The surface this binder covers is mostly a helix near the target's N-terminus, where charged side chains lie beside hydrophobic ones, along with neighbouring loops and helical residues further along the chain. The target is a DUF4258 domain-containing protein, possibly just one domain of it, and the binder is a 116-residue nanobody. All structures and binding changes here are a computational model's predictions, not observations.

Target sequence: MDIEAIRKAIILNCYEISQHAEREWHNDYLMLADLENAVLTGEIIEMYPDDPRGASCLISGKTTDRSPVHIVIGFLPKGWIRFITVYVPDPNKWEPDWKTRIKR

Starting nanobody: EVKLVESGGGLVQPGGSLRLSCAASGSTSSLFVVGWYRQTPGKQRDLVADIFSSGRALYGDSVKGRFTISRDNTKNTVYLQMNSLKPEDTAVYYCYGAAYNKVVYWGQGTQVTVSS

Structure prediction before any mutation:
Amino acid sequence: MDIEAIRKAIILNCYEISQHAEREWHNDYLMLADLENAVLTGEIIEMYPDDPRGASCLISGKTTDRSPVHIVIGFLPKGWIRFITVYVPDPNKWEPDWKTRIKR
Amino acid sequence: EVKLVESGGGLVQPGGSLRLSCAASGSTSSLFVVGWYRQTPGKQRDLVADIFSSGRALYGDSVKGRFTISRDNTKNTVYLQMNSLKPEDTAVYYCYGAAYNKVVYWGQGTQVTVSS
């Protein structure tokens, strides 16, 4: 599954939201629209084909007010996706582009 | 507003070919994706093919290698070339388009029947 298929799932409302992800975005004062915008305008920066919960990926994107956010998206049958986790990226772990891990 | 009109369906023998057309009119520049779903009675619609605004295409597993989706931007028309048709391809084929504002448009459908 690639970014265009993920964006189609967002547009068609073909996604599930885990209770874990929902708590995470509420704790960060995010709205669902912020997560959708991050997927619709962001990009895949890592792939996790061997995730034991099923294949997934990490998307780096921006909220509606341009704040950085990272979203782990799981792939489901028939073009559906799952929001697995959401977090604000740590500037001590990511380069200013929010897409490249800082090496130490 | 976007309006989608399908054409090209009909009766064909197994192994034959058909070309479906989906003519789009209205604010078509708002569409992120245009494509085809098909439905047999008593079943949910299944993805046949998508073509994204980037030009990239995706196919359902059962049609991959046999069907080709393409676009003519001068005519605002999307085509589905269906080759090596099988009786299992018999369905109503629906054109659809989805816009970035999450509005989805559907055509009325065209019947494709593959039988001896």

Residues are numbered sequentially along each chain, not by an antibody scheme. At the start, the binder's Phe32 (CDR1) and Phe52 (CDR2) lie against the helix. Its Tyr37, Asp50 and Tyr96 meet the target's Lys8, while its Ser54 and Arg56 face the target's Glu4 and Asp2. In CDR3, the binder's Lys102 reaches the target's Ile10, Ile11, Asn13 and Glu36. Every mutation is in the binder and is made on the best design so far.

What does R56K/V104F do, given that Arg56 touches the target's Glu4 and forms a salt bridge with Asp2, and Val104 in CDR3 rests on the target's Leu12? Predicted affinity falls, and the variant cannot be placed reliably on the target. Lysine keeps the charge but lacks arginine's broad hydrogen-bonding tip, and phenylalanine may be too bulky. Either could be responsible, and the starting design stays.

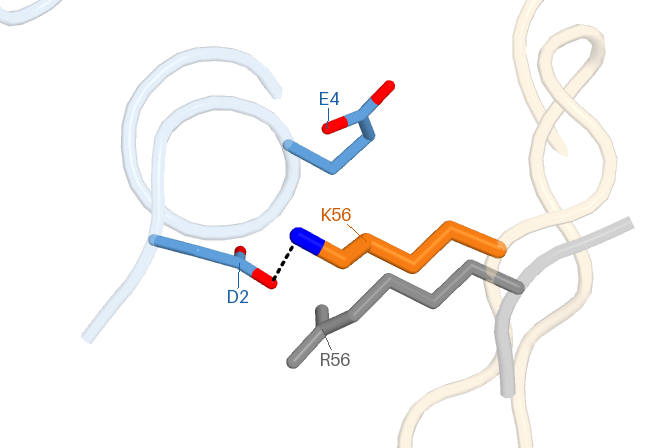
R56K near the target's Asp2 and Glu4, with the old side chain gray, the new one orange and target residues blue. The close-ups each come from a single predicted structure, whose polar contacts are dashed; a bond that most other predictions lack is treated as absent in the text.

How does F52S/R56N fare, replacing the ring that lies against the target's Glu4 and Lys8 and the arginine paired with Asp2? Predicted affinity falls sharply, with no dependable binding position. Serine offers little packing surface and asparagine cannot form a salt bridge, so CDR2 probably loses two kinds of grip at once.

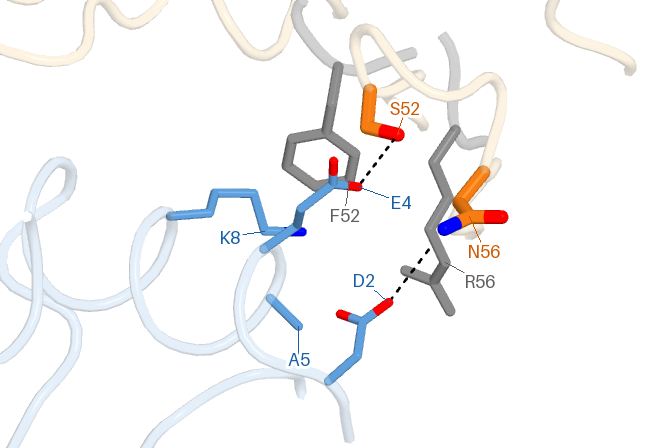
F52S and R56N beside the target's Asp2, Glu4, Ala5 and Lys8.

What about F52H/S54N, where Phe52 covers the target's Glu4 and Lys8, and Ser54 hydrogen-bonds to Glu4? The fall in predicted affinity is large, and the binder's placement is uncertain. Histidine is a smaller, more polar ring, and asparagine may not reproduce the geometry of serine's short hydrogen bond.

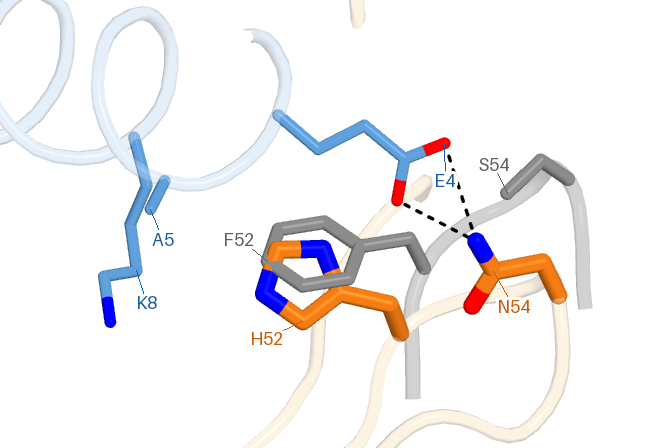
F52H and S54N with the target's Glu4, Ala5 and Lys8.

Which way does F52P/A99L go, changing that same ring over Glu4 and Lys8 along with CDR3's Ala99, which only grazes the target's Ile11? Predicted affinity falls steeply, and no trustworthy complex emerges. Proline removes the aromatic face and could distort CDR2, though crowding by leucine may also contribute.

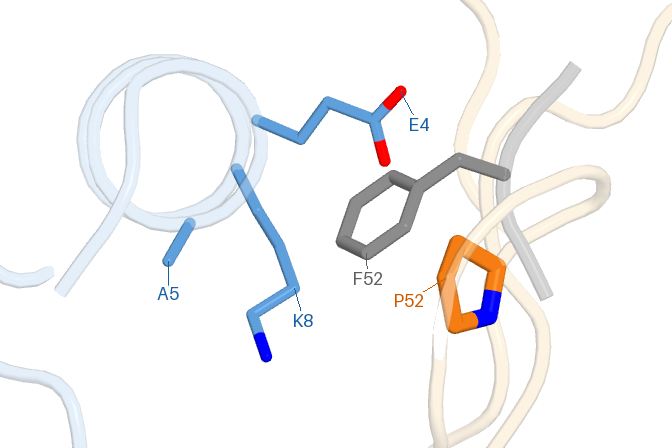
F52P next to the target's Glu4, Ala5 and Lys8.

In CDR2, Asp50 forms a salt bridge with the target's Lys8 and Ser54 hydrogen-bonds to its Glu4, so what follows from D50N/S54E? Predicted affinity falls a long way, leaving the binding position unresolved. The likely trouble is electrostatic: one mutation removes the charge that complements Lys8, and the other puts a negative charge beside Glu4.

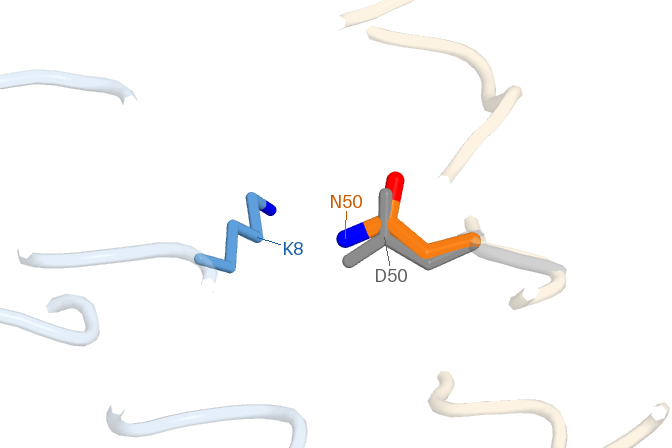
D50N near the target's Lys8, with the variant laid onto the earlier design's pose.

What happens with F32Y/F52Y, when Phe32 spans the target's Glu4, Arg7, Lys8 and Ile11, and Phe52 meets Glu4 and Lys8? Predicted affinity rises, and this becomes the best design so far. Tyr32 keeps its neighbours and adds a hydrogen bond to the backbone of Glu4. Tyr52 holds Glu4 but lets go of Lys8, and the binder's Arg56 gains a salt bridge with Glu4. Tyrosine plausibly suits this charged helix because it retains a flat packing face while adding a polar tip, although neither mutation can be credited alone.

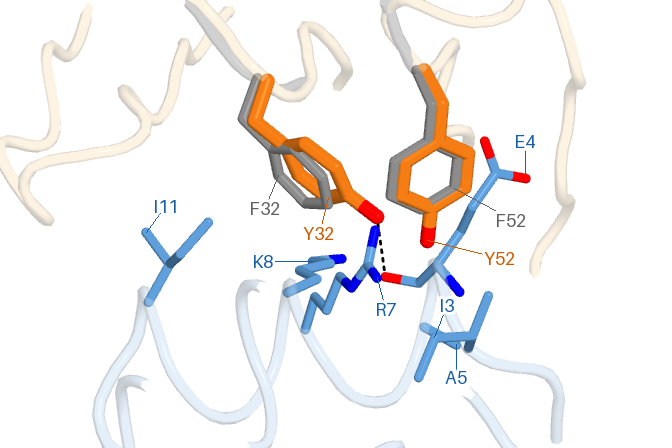
F32Y and F52Y along the target's Glu4, Arg7, Lys8 and Ile11.

Where does Y52I/R56K/Y96S lead, given that Tyr52 leans on the target's Glu4, Arg56 pairs with Asp2 and Glu4, and Tyr96 in CDR3 touches and hydrogen-bonds to Lys8? Predicted affinity falls heavily, and the model finds no convincing placement. Losing both rings while altering the salt-bridge partner probably disturbs too much of the site.

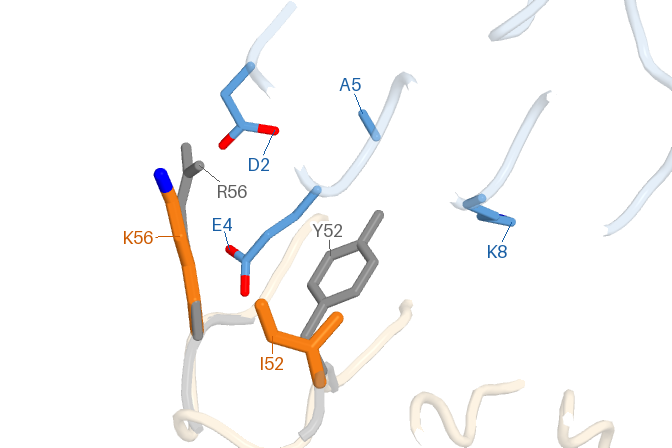
Y52I and R56K near the target's Asp2, Glu4 and Lys8, with the variant laid onto the earlier design's pose.

What comes of D50E/Y52V, which changes the salt-bridge partner of the target's Lys8 and the ring against its Glu4? There is a large fall in predicted affinity, with the pose left in doubt. Glutamate keeps the charge, but its extra length may misplace it, and valine may be too short to stand in for tyrosine.

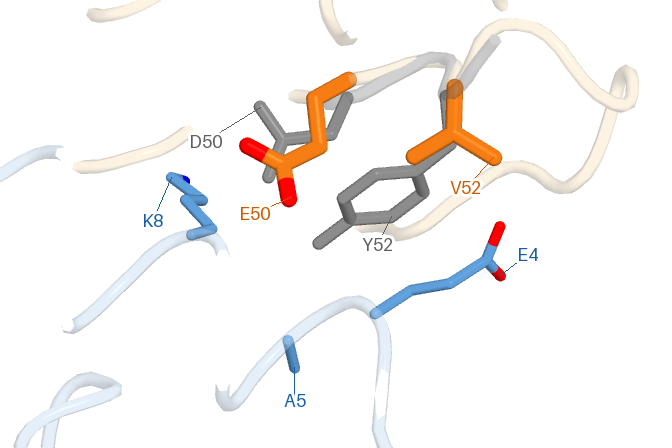
D50E and Y52V by the target's Glu4 and Lys8, with the variant laid onto the earlier design's pose.

How does CDR3 respond to Y100L/V104T, where Tyr100 just brushes the target's Leu40 and Val104 sits against its Leu12? Predicted affinity rises, and both mutations are carried forward. Leu100 lightly touches Ile11 and Leu40, while Thr104 keeps only faint contact with Leu12. The binder's Lys102 recovers its starting hydrogen bond to the backbone of the target's Ile10, and Tyr32 loses its bond to the Glu4 backbone. CDR3 may settle more comfortably, but these contacts do not clearly explain the gain.

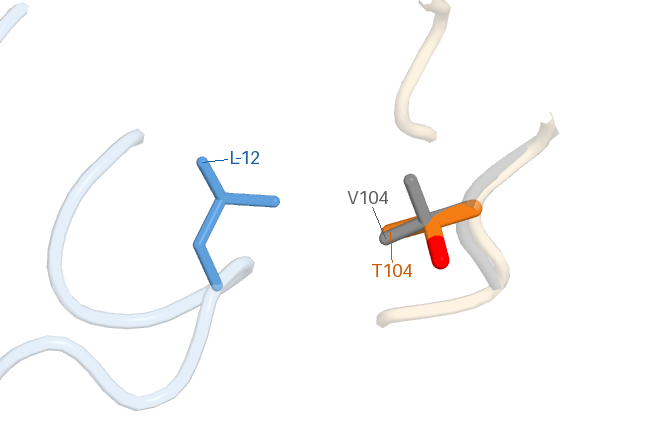
V104T beside the target's Leu12.

With Tyr32 lying across the target's Glu4, Arg7 and Ile11, and Tyr96 hydrogen-bonded to its Lys8, what does Y32K/Y96L bring? Predicted affinity falls markedly, and no reliable pose is found. Lysine probably fits poorly, bringing a positive charge near Arg7 and no ring to cover Ile11. Leucine also cannot make the hydrogen bond to Lys8.

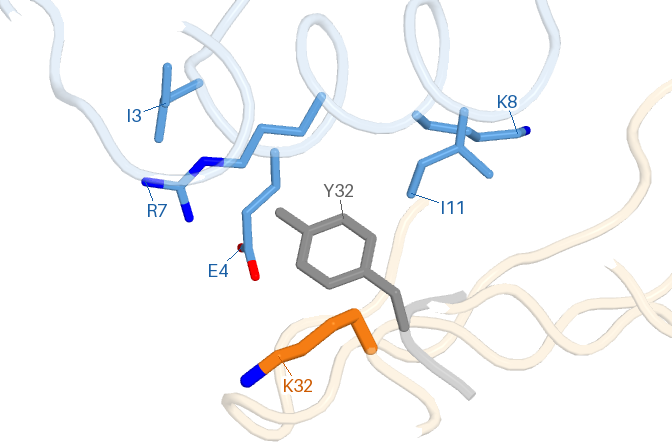
Y32K among the target's Glu4, Arg7, Lys8 and Ile11.

What is the effect of Y32S/S54N, replacing the ring over the target's Glu4, Arg7 and Ile11 and the hydroxyl bonded to Glu4? Predicted affinity falls substantially. Ser32 hardly reaches Glu4 and Ile11, Asn54 merely skims Glu4, and the binder's Arg56 loses its salt bridge to that residue. The binder's Tyr52, Ala98 and Leu100 pick up packing with the target's Ala5, Ile11 and Arg7 respectively, which apparently cannot make up for the losses.

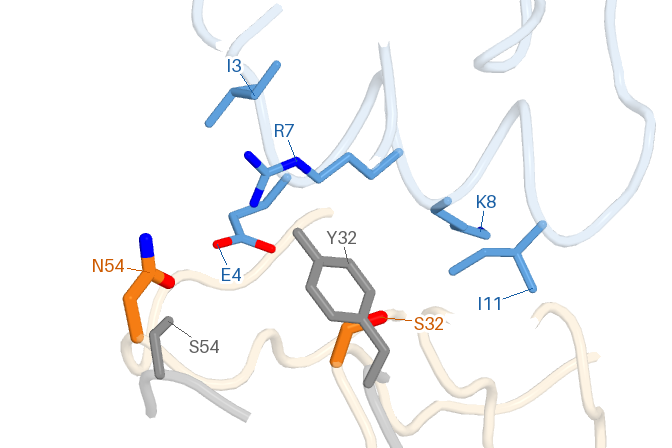
Y32S and S54N facing the target's Glu4, Arg7, Lys8 and Ile11.

Ser54 and Tyr96 hydrogen-bond to the target's Glu4 and Lys8 respectively, so how does S54T/Y96L turn out? Predicted affinity is essentially unchanged, and the best design so far is kept. Thr54 preserves the bond to Glu4. Leu96 trades Lys8 for contact with the target's Leu12, and the binder's Val33 now meets Lys8, so new packing may offset the lost bond. Since leucine is tolerated here, Y32K looks the likelier cause of the predicted loss with Y32K/Y96L.

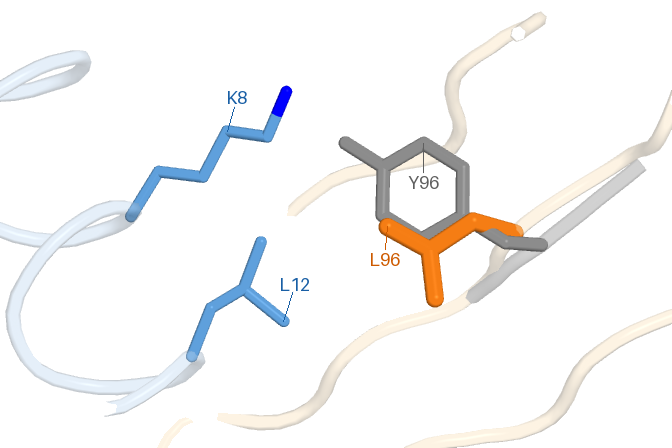
Y96L with the target's Lys8 and Leu12.

What does Y32V/Y52L/A99I do, when Tyr32 covers the target's Glu4, Arg7 and Ile11, Tyr52 rests on Glu4, and Ala99 scarcely meets Ile11? Predicted affinity falls by a wide margin. Val32 retains only Ile11, Leu52 touches Glu4 and Lys8, and Ile99 still just grazes Ile11. The binder's Tyr37 and Tyr96 lose their hydrogen bonds to Lys8, and Arg56 its salt bridge to Glu4, despite new packing from Val33 and Tyr96. The rings may therefore help position the polar contacts around them.

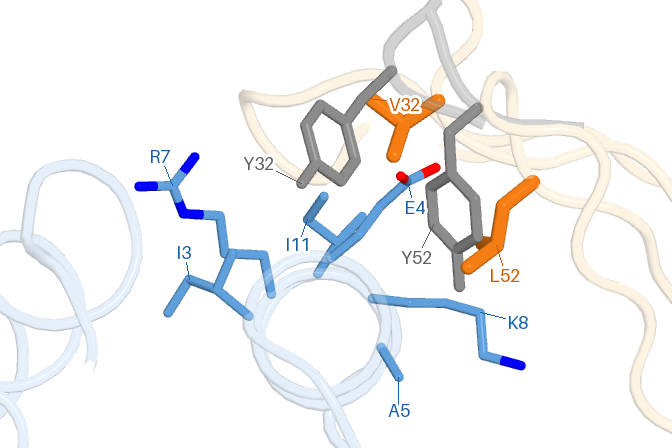
Y32V and Y52L against the target's Glu4, Arg7, Lys8 and Ile11.

And S54D/Y96G, which replaces the hydrogen-bond partners of the target's Glu4 and Lys8? Predicted affinity falls a great deal, and the complex cannot be modelled with confidence. Aspartate is likely to repel Glu4, while glycine offers none of the packing that leucine supplies at position 96.

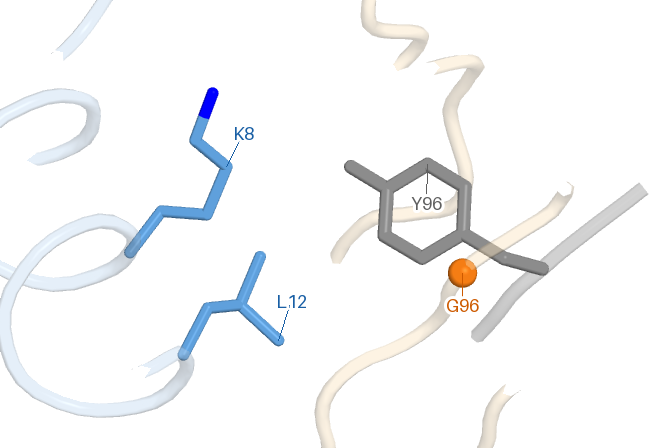
Y96G near the target's Lys8 and Leu12.

What should we expect from V34M/L58V/V103D, in CDR1, CDR2 and CDR3 respectively, where none of the old residues steadily touches the target? Predicted affinity rises, and all three join the best design so far. The new side chains make no lasting contact either, so the contacts do not explain the result. An indirect effect on loop shape or overall charge is possible.

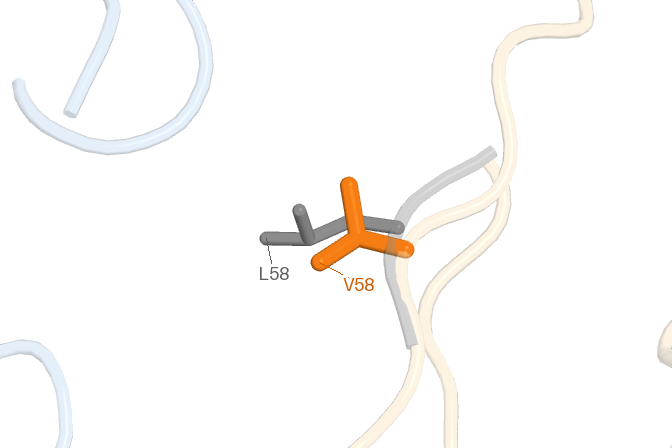
L58V, with no target residue close enough to be drawn.

How does Y32R/Y96R/L100I compare, given that Tyr32 lies on the target's Glu4, Arg7 and Ile11, Tyr96 bonds to Lys8, and Leu100 lightly meets Ile11 and Leu40? Predicted affinity falls sharply, with no secure placement. The arginines would bring positive charge close to the target's Arg7 and Lys8, so repulsion is a reasonable guess, though the isoleucine's part is unknown.

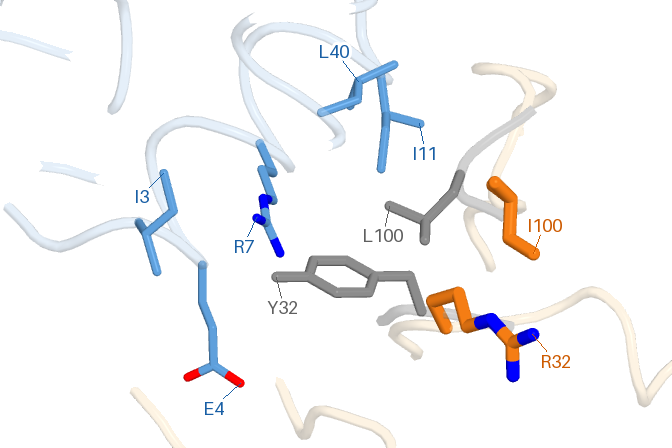
Y32R and L100I near the target's Glu4, Arg7, Ile11 and Leu40, with the variant laid onto the earlier design's pose.

The best design overall carries F32Y/V34M/F52Y/L58V/Y100L/V103D/V104T. Its predicted affinity is far above that of the start, and its modelled interface is moderately confident.

Final nanobody: EVKLVESGGGLVQPGGSLRLSCAASGSTSSLYVMGWYRQTPGKQRDLVADIYSSGRAVYGDSVKGRFTISRDNTKNTVYLQMNSLKPEDTAVYYCYGAALNKDTYWGQGTQVTVSS

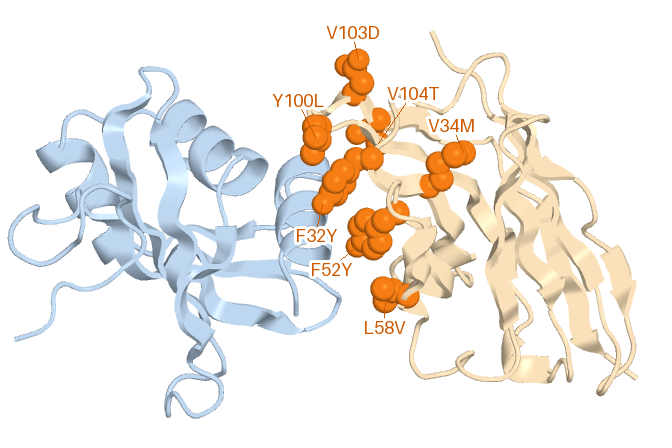
The whole final complex, with the target pale blue, the binder pale orange and side chains that differ from the start as orange spheres.

The predictions favor aromatic rings at binder positions 32 and 52, with the tyrosine pair doing best over the target's Glu4, Arg7 and Ile11. They favor keeping Asp50 and Tyr37 around the target's Lys8, supported by tyrosine at 96, or leucine packing nearby. The target's acidic Asp2 and Glu4 suit arginine at 56, and Glu4 suits serine or threonine at 54. The binder's Lys102, never varied, ties into the target's Ile10, Ile11, Asn13 and Glu36, and in the final model the framework's Gln44 and Asp46 engage the target's Lys78.

Because mutations always come in groups, the cautions are inferences. The predictions argue against losing either ring, putting an acid at 54, adding positive charge near the target's Arg7 and Lys8, or assuming that the same charge is enough at 50 or 56. They leave more room for change at the lightly touching positions 100 and 104 and at residues outside the contact surface.